The target is a PEGA domain-containing protein from Halomonas aquamarina.

Target sequence: MSMSTKHFLFYDADGRITAQFSAPSARYARRQGQRYALASGHESAATHYVDVATRQVRAKRTLDIDQHVEGMTITLDGIPAGVTVATNGQQAVTDGTPLVVTYDLPGTYEIRLSGHIEYLDRVEEVTVDDA

Starting minibinder sequence: SARDQARKYAAAPRVLEREFGRDRVRYRPESPTRVRITVTLPGGRREDLVIRFPSQEVLEAFLAVLRNAGIPALRQ

In silico complex, binder last:
């Protein structure tokens, strides 16, 4: 029977997980001198974050996006501020207002949404046509 | 940055080395993102700690900080 292993997450001031840590006791986590939270061992920076006010580990949520395509333009509504958007070789950070993307050529494009502490990364696929 | 994050983690090894002695703390990279730290307690019992970094870049920066501080990392 193996020794009990305890799991921790180190996180930054905003709650972004910066490392996963396993040790036989909490003394080792305390000695790191960094923000840490107790964890179950399955959490990662991709799937979880730490609520800094409560020091509780929380699962990231799914973005709830309304999309509208009209001709060569897609509008994405419901994206909080601070999301990195990458599409067709271009990149921007959202500000909480509807995201409007106009493409030069008809086709199917990916819109990758990433980097928010509280939301899972997401890839949207959109087809635009010069109608 | 990866270098800034690596420096934060490298500060903690000195706490372990002060508490247990330099010869009783060993570092071993086990994967592109994972480092195992073995502490040998008085009496010879060993305890393992594991740090998983968010990327290989951060792990390599951590190993570089250890090397610059004269703390070798064992590769297996």
């Amino acid at each position: 029977m193996s020794m009990s292993t305890k799991h921790f997450l180190f996180y930054d001031a905003d709650g972004r997980i910066t490392a996963q840590f396993s040790a036989p006791s909490a003394r080792y986590a305390r000695r790191q001198g960094q923000r840490y939270a107790l964890a179950s061992g399955h959490e990662s920076a991709a799937t979880h974050y730490v609520d800094v006010a409560t020091r509780q580990v929380r699962a990231k949520r799914t973005l709830d996006i309304d999309q509208h395509v009209e001709g060569m333009t897609i509008t994405l509504d419901g994206i909080p501020a601070g999301v990195t958007v990458a599409t067709n070789g271009q990149q921007a950070v959202t500000d909480g207002t509807p995201l409007v993307v106009t493409y030069d050529l008809p086709g199917t494009y990916e819109i990758r949404l990433s980097g928010h502490i509280e939301y899972l990364d997401r890839v949207e696929e959109v087809t635009v046509d010069d109608a | 940055s990866a270098r800034d994050q690596a420096r934060k983690y490298a500060a903690a090894p000195r706490v372990l080395e002060r508490e247990f002695g330099r010869d009783r703390v060993r570092y071993r990279p086990e994967s592109p993102t994972r480092v195992r730290i073995t502490v040998t307690l008085p009496g010879g019992r060993r305890e393992d700690l594991v740090i998983r970094f968010p990327s290989q870049e951060v792990l390599e920066a951590f190993l570089a900080v250890l090397r610059n501080a004269g703390i070798p990392a064992l590769r297996q």

All structures and outcomes here are computational predictions, not measurements, and real binding may differ.

## Design 1: A12L

The replacement A12L, in the binder's first helix, is superior by the score to the starting design. Ala12 rests against the target's Gln32, and leucine keeps that contact with a larger side chain. Nearby, the binder's Lys8 gains a backbone hydrogen bond to target Gln34. Leucine probably fills the space between helix and target more fully than alanine's methyl group can. This design becomes the incumbent, the best so far and the base for the next replacement.

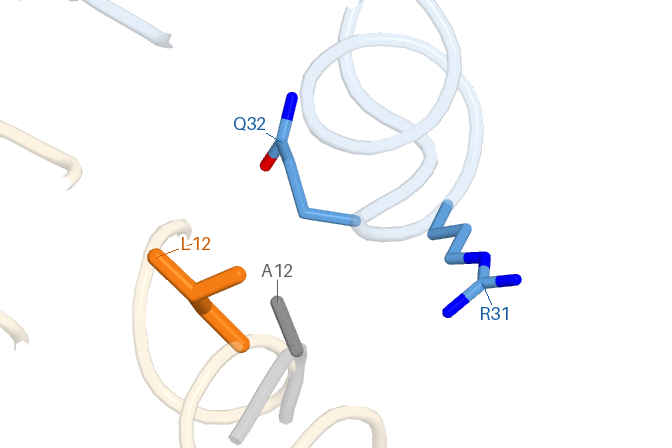
A12L beside target Arg31 and Gln32, with the old side chain in gray, the new one in orange and the target's residues in blue. In every panel, a dashed line is a polar contact in that particular model; only those that persist from model to model count as bonds in the text.

## Design 2: L41V

In the binder's second strand, L41V is predicted to be tolerated, with no gain. Leu41 only grazes the target's Arg27 and Tyr28, and the shorter valine retains a faint contact with Tyr28 alone. There seems to be little interface here to lose, and the incumbent keeps its leucine.

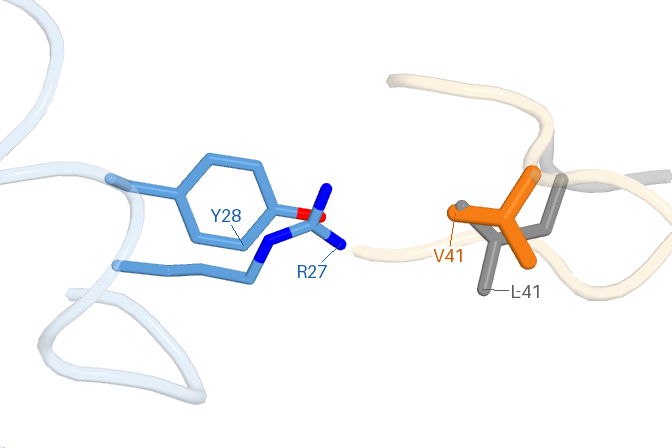
L41V with target Arg27 and Tyr28.

## Design 3: E19D

By the score, E19D in the first helix is level with the incumbent. The binder's Glu19 forms salt bridges to target Arg27 and Arg31, whereas aspartate, a methylene shorter, pairs only with Arg31. Elsewhere, binder Phe20 settles against target Tyr28, and binder Arg18 comes close to the similarly charged target Arg31. The extra packing may offset the less favorable electrostatics, or the bridge to Arg27 may matter little. Glu19 stays.

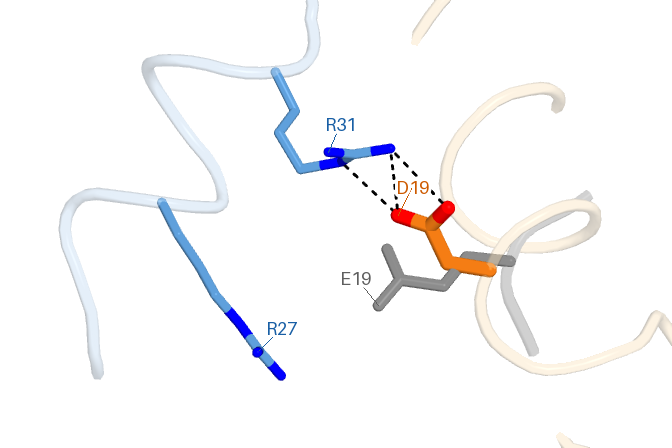
E19D with target Arg27 and Arg31.

## Design 4: R52P

R52P, in the binder's third strand, is predicted to be severely damaging. Arg52 lies against the target's Gln20, and their backbones share a hydrogen bond of the kind that joins strands in a β-sheet. Proline still touches Gln20, but that bond is gone. Its ring leaves no amide hydrogen to donate and restricts the backbone's shape, so disrupted strand pairing is the likely cause.

The changes reach the binder's first helix too. Tyr9 loses its packing against target Phe10 and its hydrogen bond to the backbone of target Thr18, while Lys8 loses its backbone bond to target Gln34. New contacts from binder Lys8, Tyr9 and Phe20 to target Thr18, Gln20 and Tyr28, respectively, apparently fail to compensate. The proline is discarded.

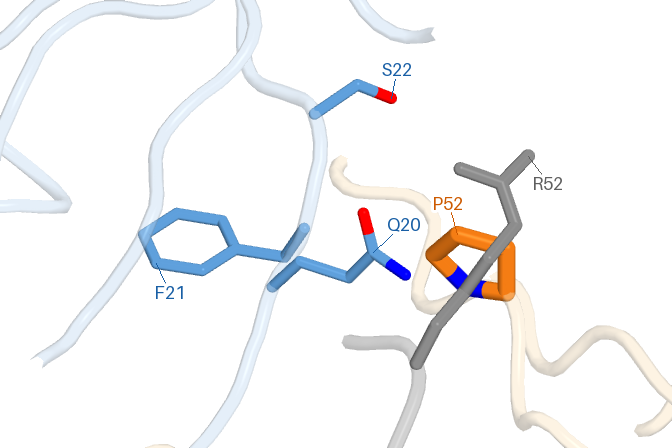
R52P alongside target Gln20, Phe21 and Ser22.

## Design 5: K8M

The first-helix replacement K8M is neither superior nor inferior by the score. Lys8 leans on the target's Gln34 and makes a backbone hydrogen bond to it. Methionine, similarly long but uncharged, preserves the packing without the bond. This suggests that neither the bond nor the positive charge is essential. The incumbent is unchanged.

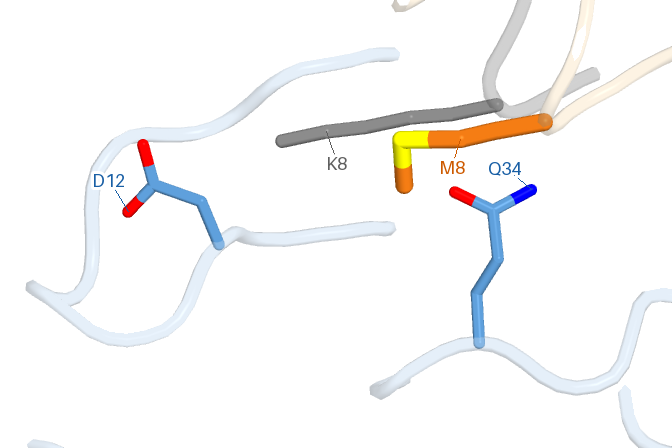
K8M with target Asp12 and Gln34.

## Design 6: R52K

R52K is predicted to be tolerated, leaving the incumbent in place. Lysine reproduces both of arginine's interactions with target Gln20, the packing and the hydrogen bond between backbones. Set beside the proline result, this suggests that the third strand needs a backbone able to pair at this position more than it needs arginine's guanidinium group.

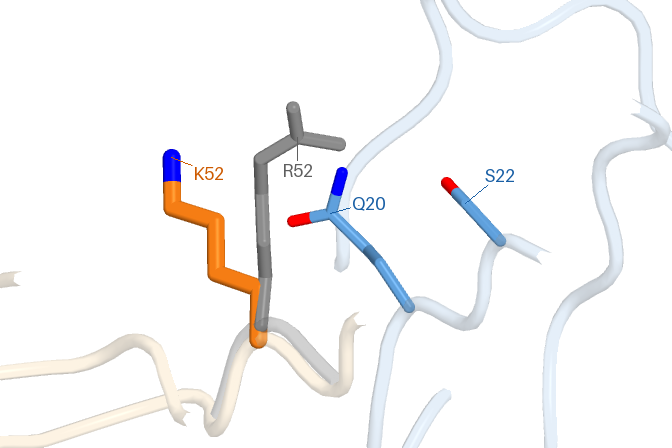
R52K with target Gln20 and Ser22.

## Design 7: V50H

Also in the third strand, V50H makes little difference by the score. The binder's Val50 is hydrogen bonded to the target's Ser22, main chain to main chain, and histidine maintains that link. Because the bond uses no side-chain atoms, it plausibly accommodates a polar ring as readily as a small branched group. Valine is retained.

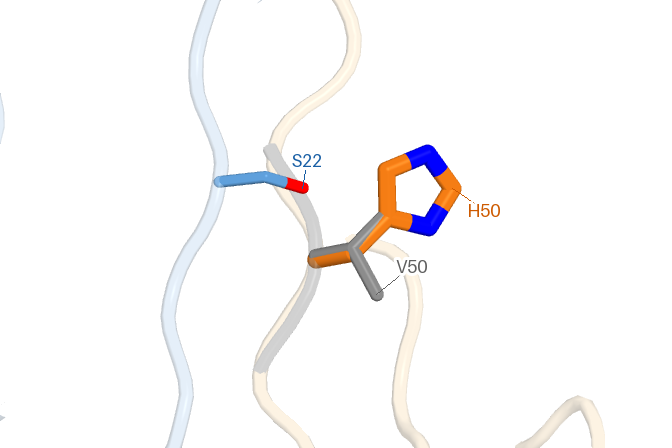
V50H next to target Ser22.

## Design 8: Y9F

Y9F, in the first helix, is predicted to be advantageous. Tyr9 sits among the target's Phe10, Thr18, Ala19 and Gln34, with hydrogen bonds to Thr18 and to the backbone of both Thr18 and Ala19. Phenylalanine lacks the hydroxyl and gives up those bonds, along with the packing against Thr18. Its ring stays against target Phe10, Ala19 and Gln34 and now meets Gln32 as well.

Losing hydrogen bonds need not be costly. A hydroxyl must shed water to enter an interface, and its new bonds do not always repay that price. One reading is that this partly hydrophobic patch suits a plain aromatic ring better. Y9F joins A12L in the incumbent.

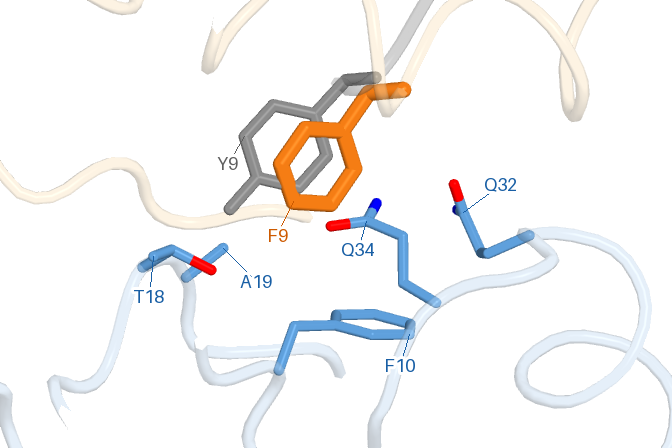
Y9F among target Phe10, Thr18, Ala19, Gln32 and Gln34.

## Design 9: R46Q

With R46Q in the third strand, the design is about equal to the incumbent by the score. Neither arginine nor glutamine makes a lasting contact with the target, which is probably why removing the charge has so little effect. The replacement is not carried forward.

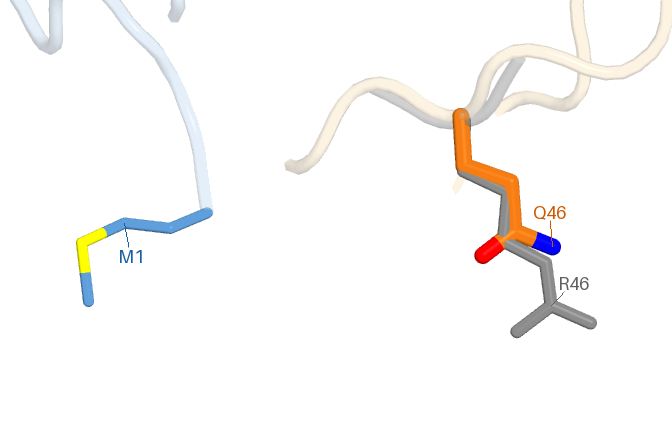
R46Q with target Met1.

## Design 10: Q5E

Near the start of the first helix, Q5E is predicted to be neutral. The binder's Gln5 just brushes the target's Thr18, and the similarly shaped glutamate does the same. The added negative charge finds no salt-bridge partner on the target, and the incumbent keeps Gln5.

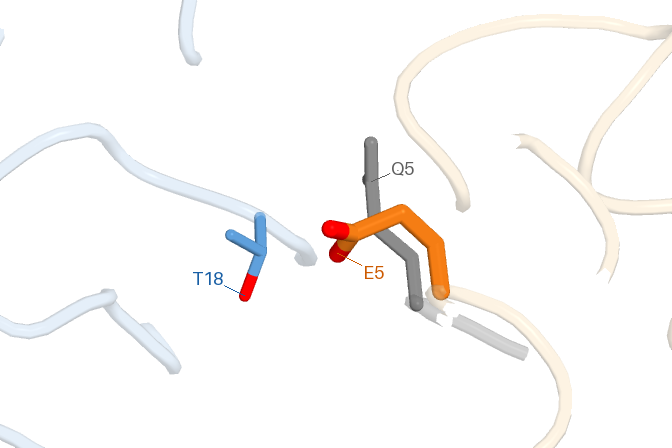
Q5E near target Thr18.

## Design 11: I51Y

The third-strand replacement I51Y is superior to the incumbent by the score. Ile51 presses against the target's Phe21. Tyrosine holds that contact, extends to target Phe10 and forms a hydrogen bond with target Gln32. It appears to suit the site in two ways, with a ring for the aromatic neighbors and a hydroxyl for the polar one.

The binder's first helix adjusts as well. Gln5 and Phe9 now pack against target Thr18, and Leu12 against target Arg31. In exchange, Lys8 loses its backbone bond to target Gln34, Val15 its packing against target Arg31, and Glu19 its salt bridge to target Arg27. The benefit may therefore reflect both the tyrosine's own contacts and this resettling. The incumbent now carries A12L/Y9F/I51Y.

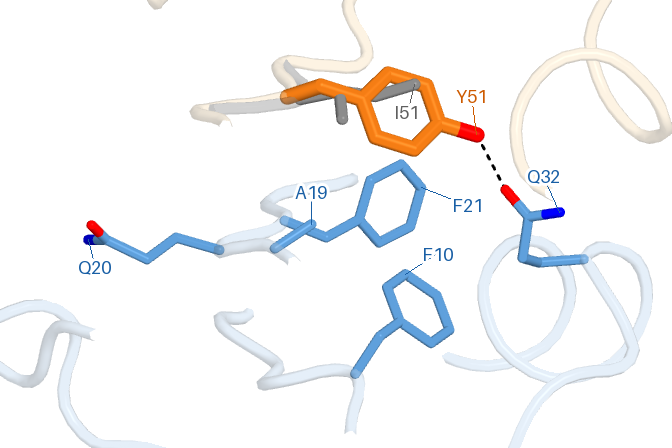
I51Y with target Phe10, Ala19, Gln20, Phe21 and Gln32.

## Design 12: L49V

Shortening a third-strand side chain with L49V is predicted to be tolerated, though it brings no advantage. Leu49 nestles against the target's Phe21, Ala23 and Tyr28, and valine reaches the same residues. Valine is also hydrophobic and well suited to β-strands, so either side chain seems adequate for this patch. Leu49 remains.

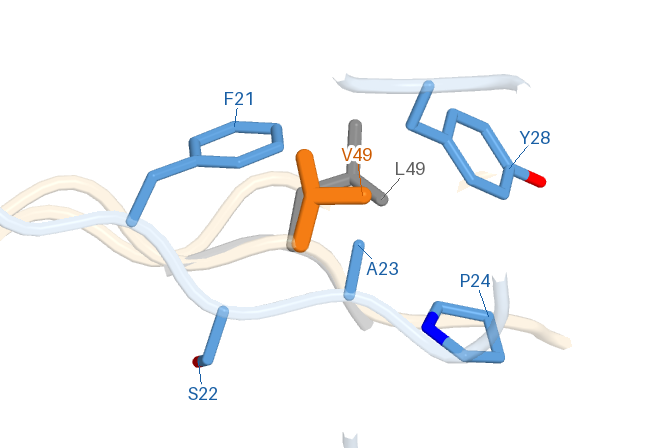
L49V with target Phe21, Ser22, Ala23, Pro24 and Tyr28.

## Design 13: A11K

A11K, in the first helix, leaves the design on a par with the incumbent by the score. Ala11 has only a glancing contact with the target's Gln32. Lysine skims target Arg31, Gln32 and Gly33 without engaging any of them firmly. Extra reach alone seems to add little at the rim of the interface, and alanine is kept.

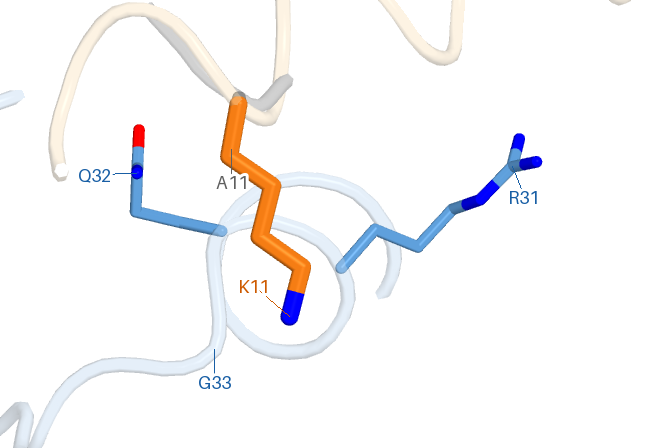
A11K near target Arg31, Gln32 and Gly33.

## Design 14: D48L

The prediction for D48L, in the third strand, is that it is tolerated without benefit. Aspartate and leucine alike make only marginal contact with the target's Ser22, Ala23 and Pro24. Side chains alternate faces along a strand, so with binder Leu49 and Tyr51 directed at the target's hydrophobic patch, position 48 probably points away from it. The incumbent retains Asp48.

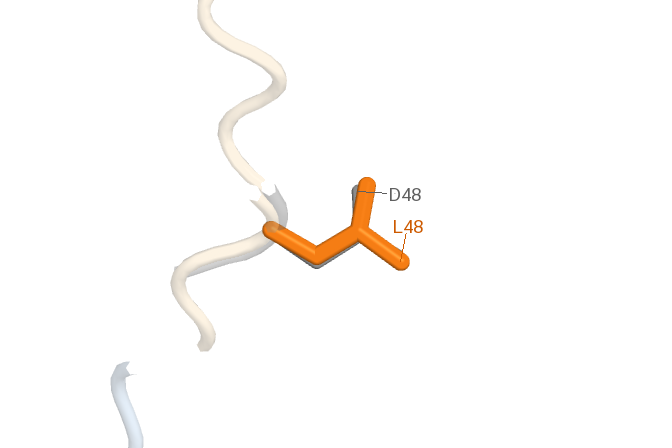
D48L, with no target residue close enough to be drawn.

## Design 15: V15Y

By the score, V15Y in the first helix roughly matches the incumbent. Val15 now scarcely reaches the target's Arg31, whereas tyrosine packs against it. However, binder Leu12 loses its contact with that same arginine, and binder Glu19 loses its salt bridge to it. The large ring seems to trade existing interactions for its own, and it is not adopted.

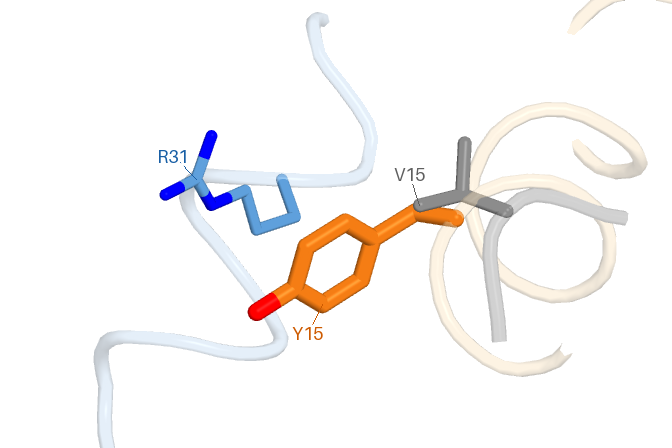
V15Y beside target Arg31.

## Design 16: R52K

R52K, this time made with Phe9 and Tyr51 present in the binder, is again predicted to be tolerated. Like arginine, lysine rests on the target's Gln20 and pairs with its backbone. The neighboring tyrosine does not appear to change what this strand position needs, and the incumbent stands.

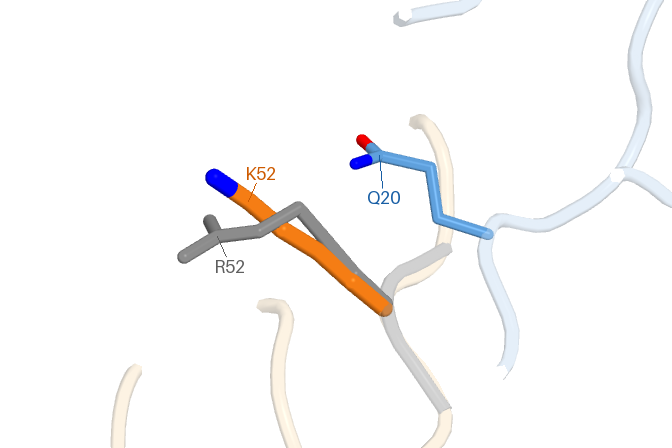
R52K with target Gln20.

## The final design

The best design overall is Design 11, carrying A12L/Y9F/I51Y. It is far superior to the start by the score, and its interface is predicted with confidence.

Final sequence: SARDQARKFAALPRVLEREFGRDRVRYRPESPTRVRITVTLPGGRREDLVYRFPSQEVLEAFLAVLRNAGIPALRQ

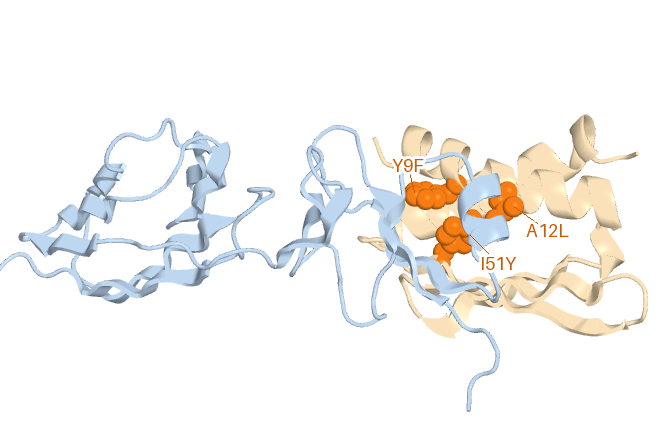
The whole final complex, with the target in pale blue, the binder in pale orange and the side chains that differ from the start as orange spheres.

## What this target wants from a binder

The predictions favor a binder that pairs a strand with the target's own and covers the adjacent surface with a helix. The pairing runs from the backbones of binder Val50 and Arg52 to target Ser22 and Gln20. Side chains have some freedom here, since histidine at 50 and lysine at 52 are both tolerated.

Beside that pairing, the favored side chains are large and mostly hydrophobic, gathered around target Phe10, Phe21 and Gln32. In the binder, that means phenylalanine over tyrosine at 9, leucine over alanine at 12, and tyrosine over isoleucine at 51. In the final model, Leu12 touches target Phe21 as well as Arg31 and Gln32. Hydroxyls are best judged site by site: position 9 fares better without one, while the tyrosine at 51 finds a hydrogen-bond partner in target Gln32.

Binder Leu16 and Leu49 cover target Tyr28, with valine an acceptable alternative at 49. Acidic side chains complement the target's arginines, binder Glu19 pairing with Arg31 and binder Glu47 with Arg27, and aspartate also serves at 19. Binder Phe53 and Pro54 add packing against target Ala19, Thr18 and Ala45. Positions 16, 47, 53 and 54 are never varied, so their roles rest on modelled contacts alone.

The main thing to avoid is proline at binder position 52 and, by inference, anything else that interrupts the strand pairing. The replacements at peripheral binder positions 5, 8, 11, 41, 46 and 48 bring no predicted gain, nor does a bulky ring at 15 that takes over its neighbors' contacts. The predictions favor keeping the backbone pairing intact and improving the fit around the target's Phe10 and Phe21.